# Fitting a nanobody to a bacterial DUF1330 protein

How does a binder grip a surface where small hydrophobic patches lie among charged side chains and exposed backbone? Covering nonpolar atoms is favorable, but each polar group taken from water needs a new partner. That is the problem posed by our target, a bacterial DUF1330 domain-containing protein.

Target sequence: MKKSNDKKGYWVAKANVNSPEKQQNYGKLAEAVLEKFKGKFLIRGGRQVTKEGEEYMRNVVVEFPSYKDAVDAYESKEYQDALKVLDGGAERLYAVVEGY

Starting nanobody: QVQLVESGGGLVQAGGSLRLSCAASGSVYNIFTMGWYRQAPGKERELVAAIINNGKTNYADSVKGRFTISRDNAKNTVYLQMNSLKPEDTAVYYCNFQLLRDLPFGIRLDDYWGKGTPVTVSS

The two are predicted to dock like this:
């Protein structure tokens, strides 16, 4: 994308997996949401070292074409249905954030 | 790539103690479970003790009260303190780590196993 004014949108999350099975099932549904709203993982459970604050097992960053896209993806029926499948299978801190 | 190395096995008299250690090296991150299994001659491999990422532990009934699992996450190391050893504890003890890995379409748990450390408890 060459447009200088296109601020991206982001899902920024920390998560601890409680149920690998529920996380897996959620992930299958969430993939379709990312595809629909053109989200792409920039960080997905990569190696980490916690320097300050509470440690979480995974960090996740998903980039979307705009803040609106990131908000719409999270609020979509499809994603909210995926969250029902997750059903406590992960403990998460989750924010939708506009990029710089 | 992950390599697990056990140590601390050996020969001990009944009633004695041993402390097993298992250190992981390589691409060790997103550890979901650290555990110890054992296999006596002619028997199936069985779980002895496990500790999951939230700190909860699980023990086989046959070792409760005698064995203690612990870990040092900074060193990617799991320990098994074995007290009041009995001849039926004789087995090869295997370290197991389960690492959570991301796939394009989900996650999986990848199992890694050590080569085992023999423990013999004489009567």
């Amino acid at each position: 994308m060459k447009k200088s004014n296109d601020k991206k949108g982001y899902w920024v999350a920390k998560a601890n997996v409680n149920s690998p099975e529920k996380q897996q099932n959620y992930g299958k549904l969430a993939e379709a949401v990312l595809e629909k709203f053109k989200g792409k993982f920039l960080i997905r459970g990569g190696r980490q070292v916690t320097k300050e604050g509470e440690e979480y097992m995974r960090n996740v960053v998903v980039e979307f074409p705009s803040y609106k896209d990131a908000v719409d993806a999270y609020e979509s029926k499809e994603y909210q249905d995926a969250l029902k499948v997750l059903d406590g299978g992960a403990e998460r801190l989750y924010a939708v954030v506009e990029g710089y | 790539q992950v390599q697990l190395v056990e140590s601390g096995g050996g020969l001990v008299q009944a009633g004695g103690s041993l402390r097993l250690s298992c250190a992981a090296s390589g691409s060790v991150y997103n550890i979901f479970t650290m555990g110890w299994y054992r296999q006596a001659p002619g028997k199936e491999r069985e779980l002895v003790a496990a500790i999951i990422n939230n700190g909860k532990t699980n023990y086989a009934d046959s070792v409760k009260g005698r064995f203690t699992i612990s870990r040092d996450n900074a060193k990617n190391t799991v320990y098994l303190q074995m007290n009041s050893l009995k001849p039926e504890d004789t087995a090869v003890y295997y370290c197991n780590f389960q690492l959570l890995r991301d796939l394009p379409f989900g996650i999986r748990l990848d199992d890694y196993w050590g080569k085992g450390t023999p423990v013999t408890v004489s009567s």

All structures and changes in binding here come from computation, not from laboratory measurement. Numbering runs sequentially along each chain, without an antibody scheme, and residues are the nanobody's unless marked as the target's.

At the start, the CDR1 loop meets target Gly45, Gly46, Arg47 and Pro20. CDR3 reaches target Val17, Met57, Arg44, Arg58 and the helical stretch from Pro20 to Glu31. Each round mutates the reference, meaning the best design so far, and is judged against it.

## Round 1

Problem: What happens when CDR3 takes Ile107Asn and Leu109Pro?

Solution: Predicted affinity is lower, so the reference stays. Both original side chains rest on target Pro20, and Ile107 also meets target Gln23 and Gln24. The variant cannot be placed reliably, but a polar amide and a backbone-restricting proline plausibly spoil this hydrophobic cover.

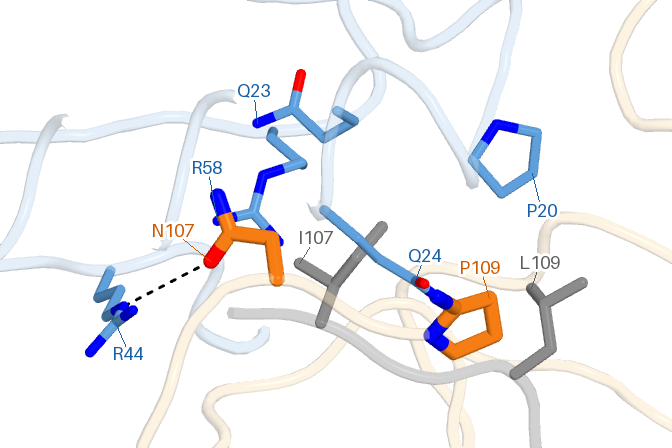
Ile107Asn and Leu109Pro near target Pro20, Gln23 and Gln24, with old side chains gray, new ones orange and target residues blue. These views use one predicted model apiece and draw its polar contacts as dashes; some don't hold up in repeat predictions, and the text doesn't count them.

## Round 2

Problem: How does Gly26Asp in CDR1 fare alongside Leu100Pro and Phe105Asp in CDR3?

Solution: The trio is predicted to be harmful and is dropped. In the reference, Gly26 grazes target Arg47, Leu100 lies against target Val17 and Met57, and Phe105 against target Glu31. No dependable complex emerges. Proline may distort CDR3, or Asp105 may repel the glutamate.

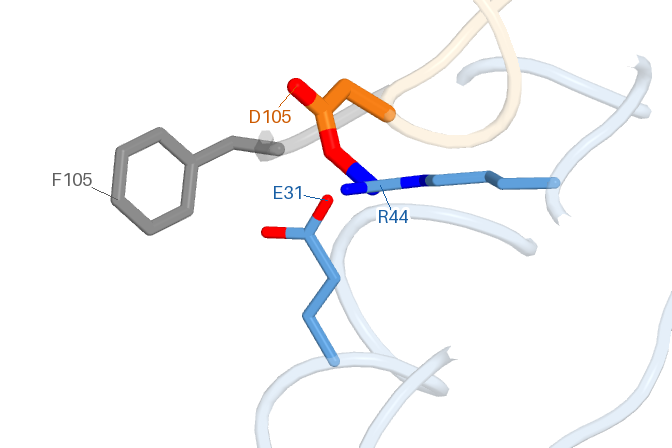
Phe105Asp with target Glu31 and Arg44.

## Round 3

Problem: Asn53Gln lengthens a CDR2 side chain by one methylene. Does that matter?

Solution: Predicted affinity is higher, and this becomes the reference. Asn53 only brushes target Val17 and Met57. Gln53 settles against target Asn16 and Met57 and hydrogen-bonds to the backbone of target Val17. The extra length apparently brings the same amide within reach of a partner.

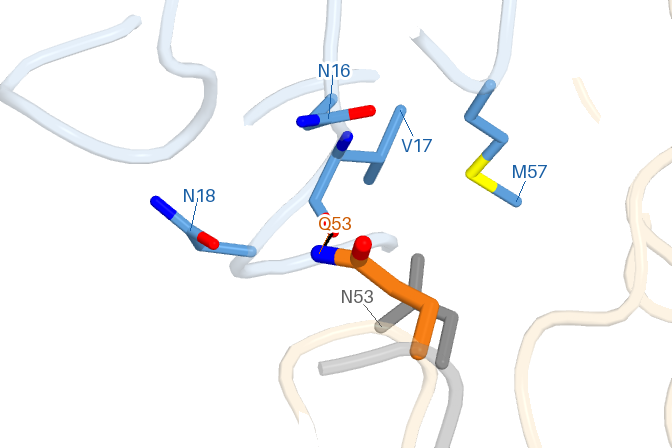
Asn53Gln among target Asn16, Val17, Asn18 and Met57.

## Round 4

Problem: What follows from Ile31Tyr and Phe32Ile in CDR1, with Gly106Leu in CDR3?

Solution: This is a poorer predicted binder, and we keep the reference. Ile32 touches target Val17 as well as Pro20, but Tyr31 lacks a steady partner and Leu106 merely skims target Glu31. The nanobody shifts, gaining hydrogen bonds to target Gly46 and Glu91 while Leu100 leaves target Val17 and Met57. The new bonds seem not to repay the lost packing.

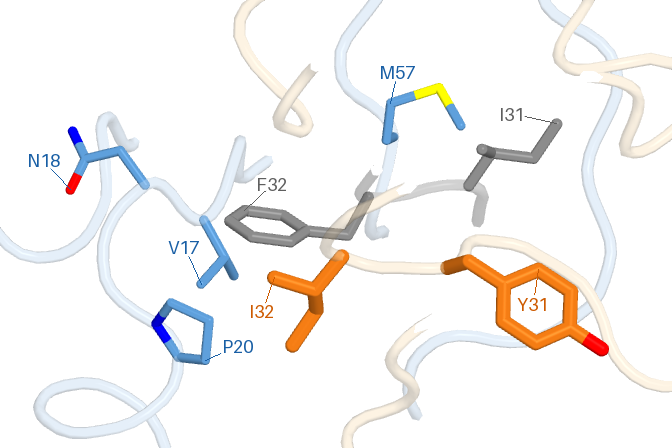
Phe32Ile and Ile31Tyr with target Val17, Asn18, Pro20 and Met57.

## Round 5

Problem: Suppose the CDR1 ring grows, through Phe32Trp alone. What would you expect?

Solution: The mutation is predicted to be harmful, so Phe32 stays. Phenylalanine sits on target Pro20, whereas tryptophan also covers target Val17 and Asn18. These added contacts do not explain the outcome.

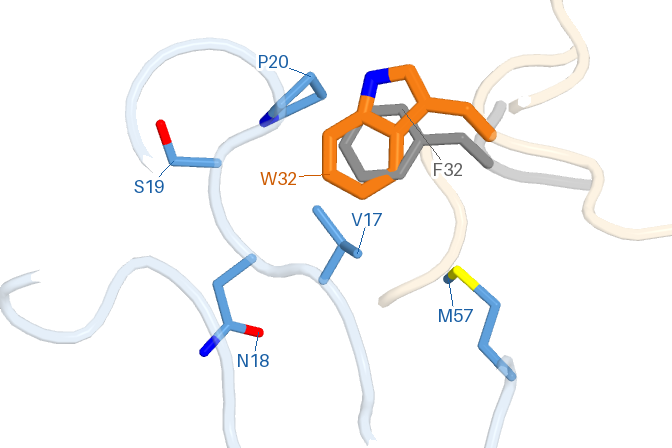
Phe32Trp beside target Val17, Asn18 and Pro20.

## Round 6

Problem: Leu100Met trades a branched CDR3 side chain for an unbranched one. What is the effect?

Solution: Predicted affinity is lower, and the reference keeps leucine. Either residue contacts target Val17 and Met57. Elsewhere, Tyr29 leaves target Gly46 and Phe105 gains packing with target Glu31. This exchange offers no clear cause.

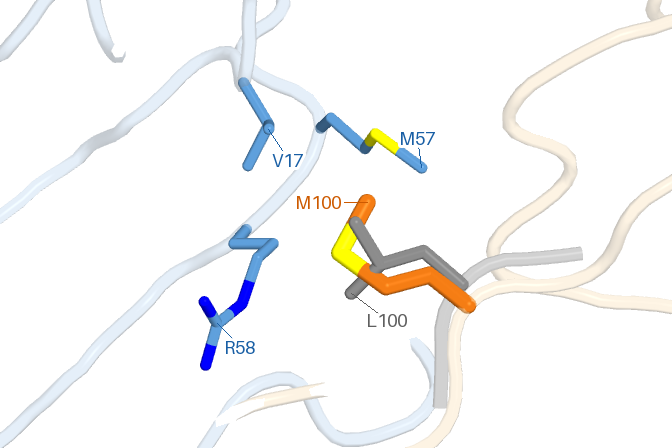
Leu100Met with target Val17, Met57 and Arg58.

## Round 7

Problem: What do Phe32Asn, Gln53Asn, Asp102Lys and Asp111Ser, spread across the three CDRs, do together?

Solution: They give a far poorer predicted binder, which is discarded. In the reference, Asp102 forms salt bridges with target Arg44 and Arg58, so lysine would bring like charges together. Packing by Phe32 and Gln53 is also at stake, while Asp111 has no steady partner. Without a trustworthy structure, repulsion remains an inference.

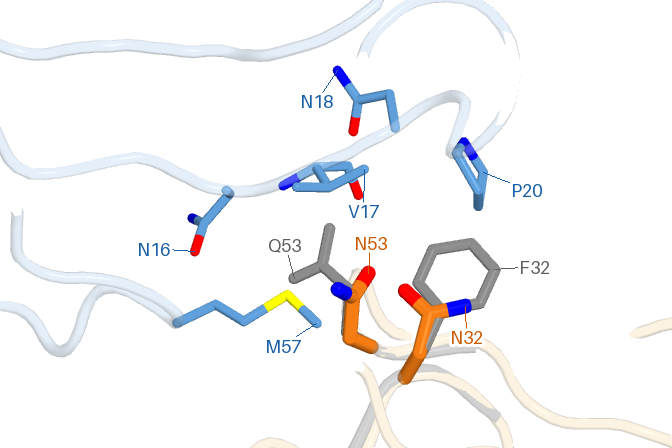
Gln53Asn and Phe32Asn, laid onto the reference pose, near target Asn16, Val17, Pro20 and Met57.

## Round 8

Problem: How does CDR3 respond to Leu100Trp, Asp102Tyr and Gly106Ser?

Solution: Predicted affinity is much lower, and the reference stands. The variant's placement is uncertain. Tyrosine cannot supply the charge that Asp102 offers target Arg44 and Arg58, and tryptophan may crowd leucine's place on target Val17 and Met57.

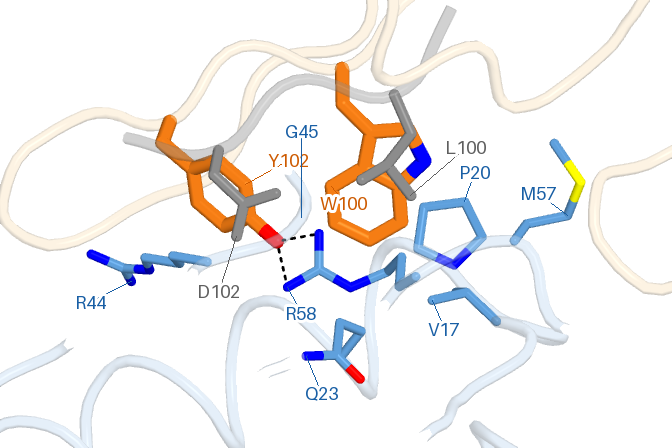
Asp102Tyr and Leu100Trp with target Val17, Arg44, Met57 and Arg58.

## Round 9

Problem: Asn54Ser in CDR2 and Phe105Tyr in CDR3 each introduce a hydroxyl. Which way does this go?

Solution: The pair is predicted to be harmful and is left behind. Ser54 loses asparagine's faint contact with target Asn18. Tyr105 lies more fully against target Glu31 than phenylalanine does, and its backbone hydrogen-bonds to that of target Lys28. The contacts leave the result unexplained.

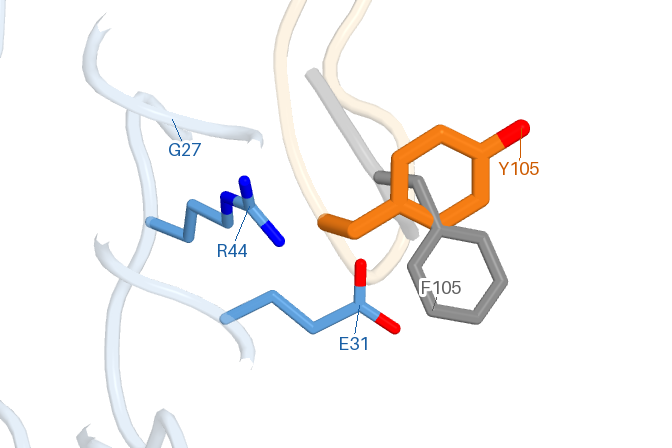
Phe105Tyr near target Gly27, Glu31 and Arg44.

## Round 10

Problem: What comes of Phe32Ile in CDR1 plus Leu100Gly, Asp102Ser and Ile107Asp in CDR3?

Solution: Predicted affinity is far lower, so none is kept. No reliable binding arrangement appears. The mutations remove the charge facing target Arg44 and Arg58 and reduce the nonpolar surface available to target Val17, Pro20 and Met57. Either loss could contribute.

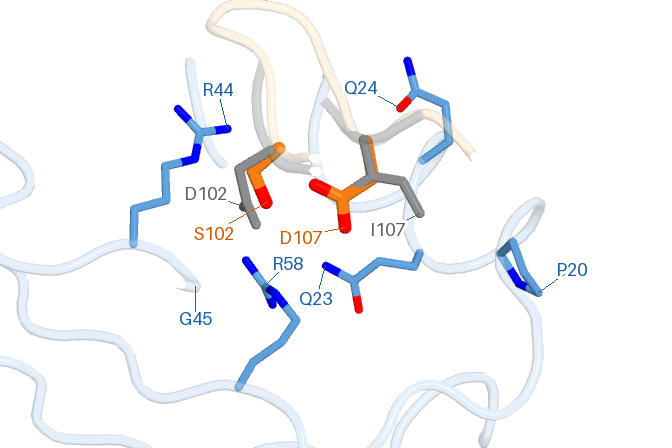
Ile107Asp and Asp102Ser, overlaid on the reference pose, with target Pro20, Gln24, Arg44 and Arg58.

## Round 11

Problem: Now each CDR takes one mutation: Asn30Gln, Asn54Gly and Phe105Asn. What do you predict?

Solution: The variant is a far better predicted binder and becomes the reference. Gln30 preserves the hydrogen bond to the backbone of target Gly45, adds packing against target Gly45 and Arg58, and hydrogen-bonds to that arginine. Gly54 and Asn105, like their predecessors, touch the target only lightly. The longer amide is a tempting explanation, but no variant isolates it.

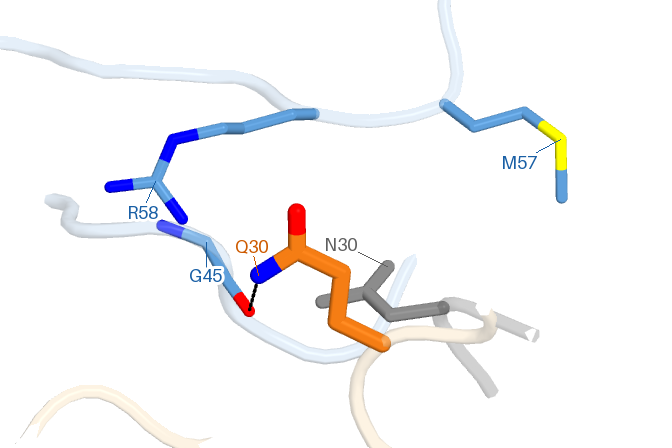
Asn30Gln beside target Gly45, Met57 and Arg58.

## Round 12

Problem: Where do Ser27Tyr and Phe32Glu in CDR1, Gly54Glu in CDR2 and Ile107Arg in CDR3 take us?

Solution: They are predicted to be very harmful, and the reference holds. Phe32 covers target Val17 and Pro20, and Ile107 covers target Pro20, Gln23 and Gln24. The variant has no credible docked structure, perhaps because charged groups resist leaving water for these sites.

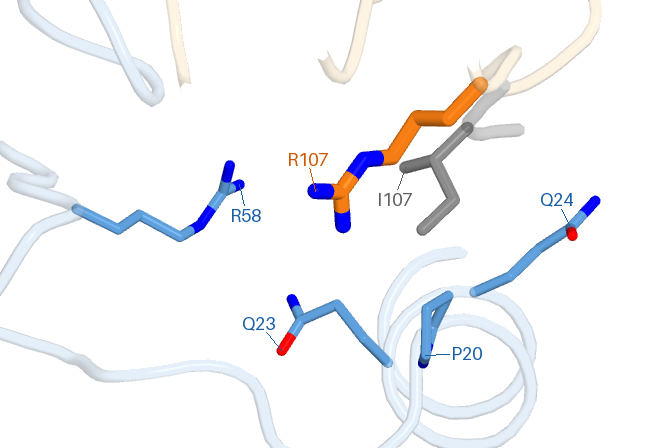
Ile107Arg, superimposed on the reference pose, near target Pro20, Gln23 and Gln24.

## Round 13

Problem: What if CDR3 combines Leu100Met, Leu103Val, Gly106Gln and Ile107Leu?

Solution: The set is predicted to be helpful, and all four enter the reference. Met100 stays on target Val17, while Val103 and Gln106 make only glancing contact. Leu107 retains isoleucine's packing and restores a backbone hydrogen bond to target Gln24, and the Asn105 backbone bonds to target Glu31. The loop may simply sit better. Since Leu100Met alone fares worse in round 6, methionine earns no separate credit.

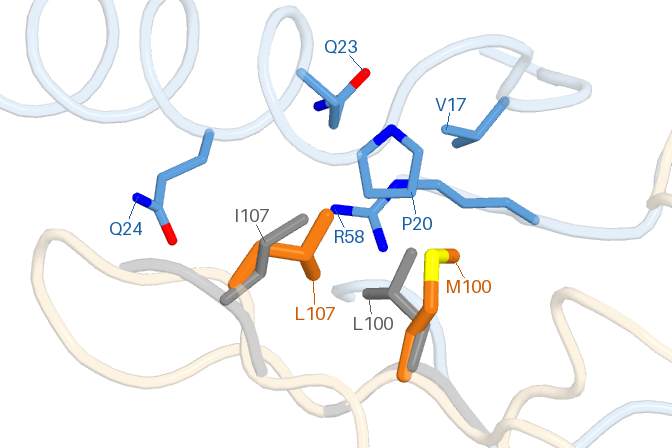
Ile107Leu and Leu100Met with target Val17, Pro20, Gln23 and Gln24.

## Round 14

Problem: What does Asp102Ala, in CDR3, do on its own?

Solution: Predicted affinity is much lower, so aspartate remains. Alanine still touches target Arg44, but the salt bridges to target Arg44 and Arg58 vanish, as does the Leu107 backbone bond to target Gln24. This single mutation is our clearest evidence that charge pairing matters here, and it fits rounds 7, 8 and 10.

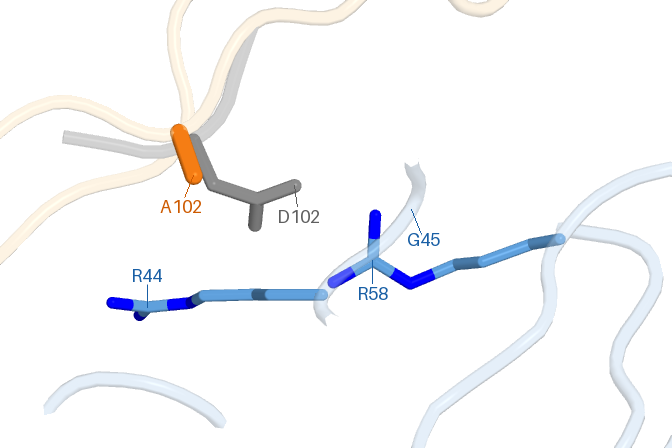
Asp102Ala beside target Arg44, Gly45 and Arg58.

## Round 15

Problem: Gly54Thr adds a branched side chain to CDR2. How does the design fare?

Solution: It is a much poorer predicted binder, and glycine stays. Gly54 grazes target Asn16, and threonine grazes target Asn18. Beyond them, Gln53 loses packing against target Val17 and framework Asn73 loses its hold on target Glu55, although Tyr29 and Met100 gain contacts. Glycine may permit a loop shape that positions its neighbors well.

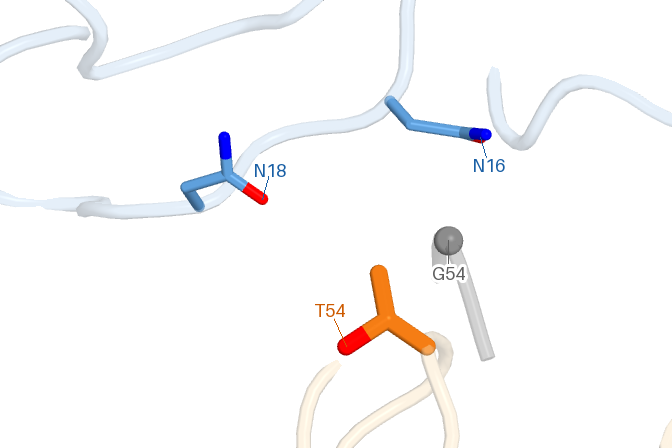
Gly54Thr with target Asn16 and Asn18.

## Round 16

Problem: Consider Val28Asp in CDR1, Gln53Tyr in CDR2, and Met100Glu and Pro104Asn in CDR3. What results?

Solution: The combination is predicted to be strongly harmful and is set aside. Its binding geometry is unresolved. Tyrosine may not fit where Gln53 bonds to the backbone of target Val17, and Glu100 would bring charge to that valine's nonpolar side chain. Val28 and Pro104 have little contact to lose.

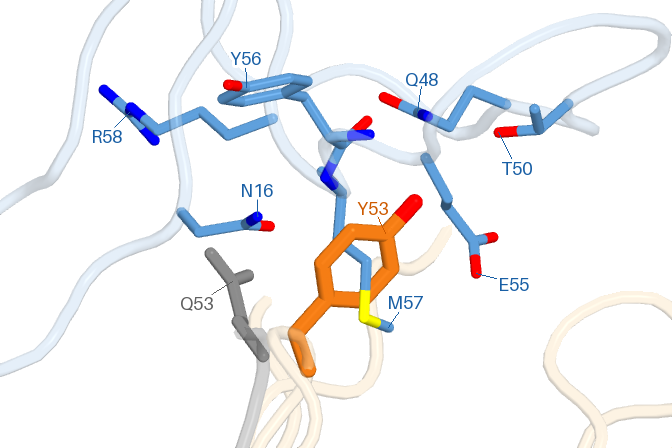
Gln53Tyr with target Asn16, Glu55, Tyr56 and Met57.

## Round 17

Problem: Do Thr33Ala in CDR1 and Thr57Ile in CDR2 change anything?

Solution: Predicted affinity is higher, and both join the reference. Neither position touches the target steadily before or after, so direct contacts give no explanation. An effect on loop shape is possible.

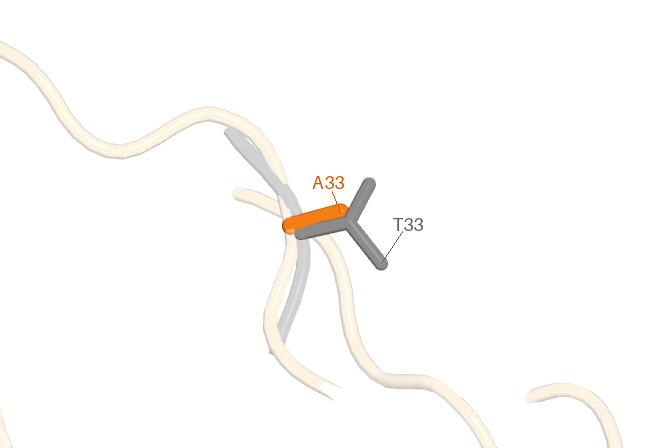
Thr33Ala, with no target residue close enough to draw.

## Round 18

Problem: What about the neighboring CDR2 mutations Ile52Leu and Gln53Asn?

Solution: Predicted affinity is far lower, and the reference is unchanged. Leu52 loses isoleucine's light touch on target Val17 and Asn18. Asn53 keeps the backbone bond to target Val17 but no longer packs against it. Ile31 and Asn73 leave target Met57 as Met100 reaches it, and Asn105 loses its bond to target Glu31. Preserving the hydrogen bond at position 53 seems insufficient, though either mutation could be responsible.

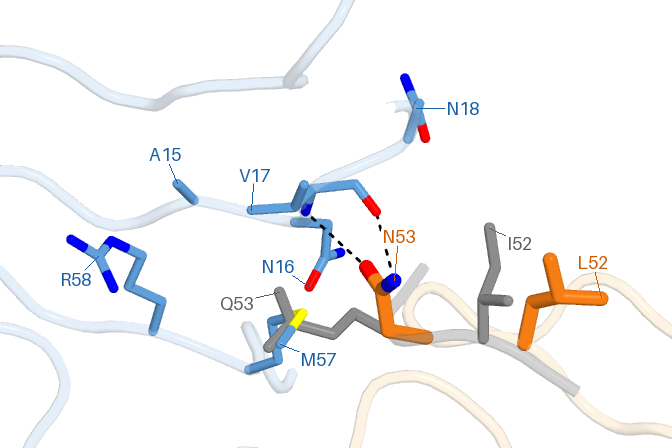
Gln53Asn and Ile52Leu near target Asn16, Val17, Asn18 and Met57.

## What does this target want?

The reference from round 17 is the best design overall, and a far better predicted binder than the start.

Final nanobody: QVQLVESGGGLVQAGGSLRLSCAASGSVYQIFAMGWYRQAPGKERELVAAIIQGGKINYADSVKGRFTISRDNAKNTVYLQMNSLKPEDTAVYYCNFQLMRDVPNQLRLDDYWGKGTPVTVSS

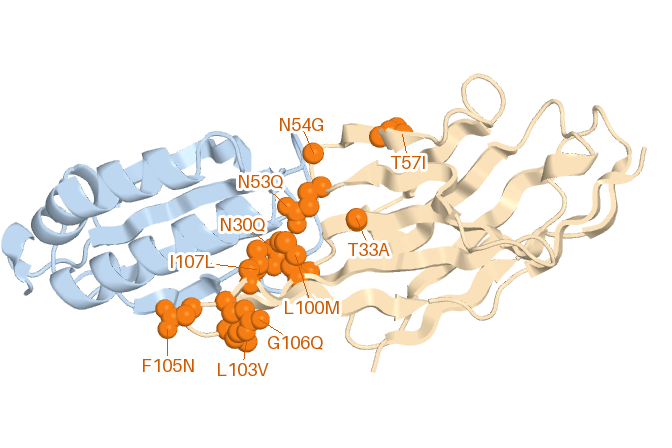
The whole final complex, with the target pale blue, the nanobody pale orange and side chains that differ from the start as orange spheres.

The predictions favor a negative charge at position 102, where aspartate pairs with target Arg44 and Arg58. They also favor amides long enough to pack while bonding to backbone: Gln53 at target Val17 and, less certainly, Gln30 at target Gly45. Glycine suits position 54, while framework Asn73 bonds to target Glu55 and the Asn105 backbone to target Glu31.

Around these polar links, the predictions favor hydrophobic side chains of fitting size. Phe32, Leu107 and Leu109 gather around target Pro20, leucine or methionine at 100 covers target Val17, and Ile31 meets target Met57.

They argue against neutralizing or reversing Asp102, enlarging Phe32 to tryptophan, and placing threonine at 54. Charges at 32, 100 or 107 and prolines at 100 or 109 also look unfavorable, though they appear only alongside other mutations. Extra contact alone does not ensure higher predicted affinity, so each side chain is best judged by what happens across the whole interface.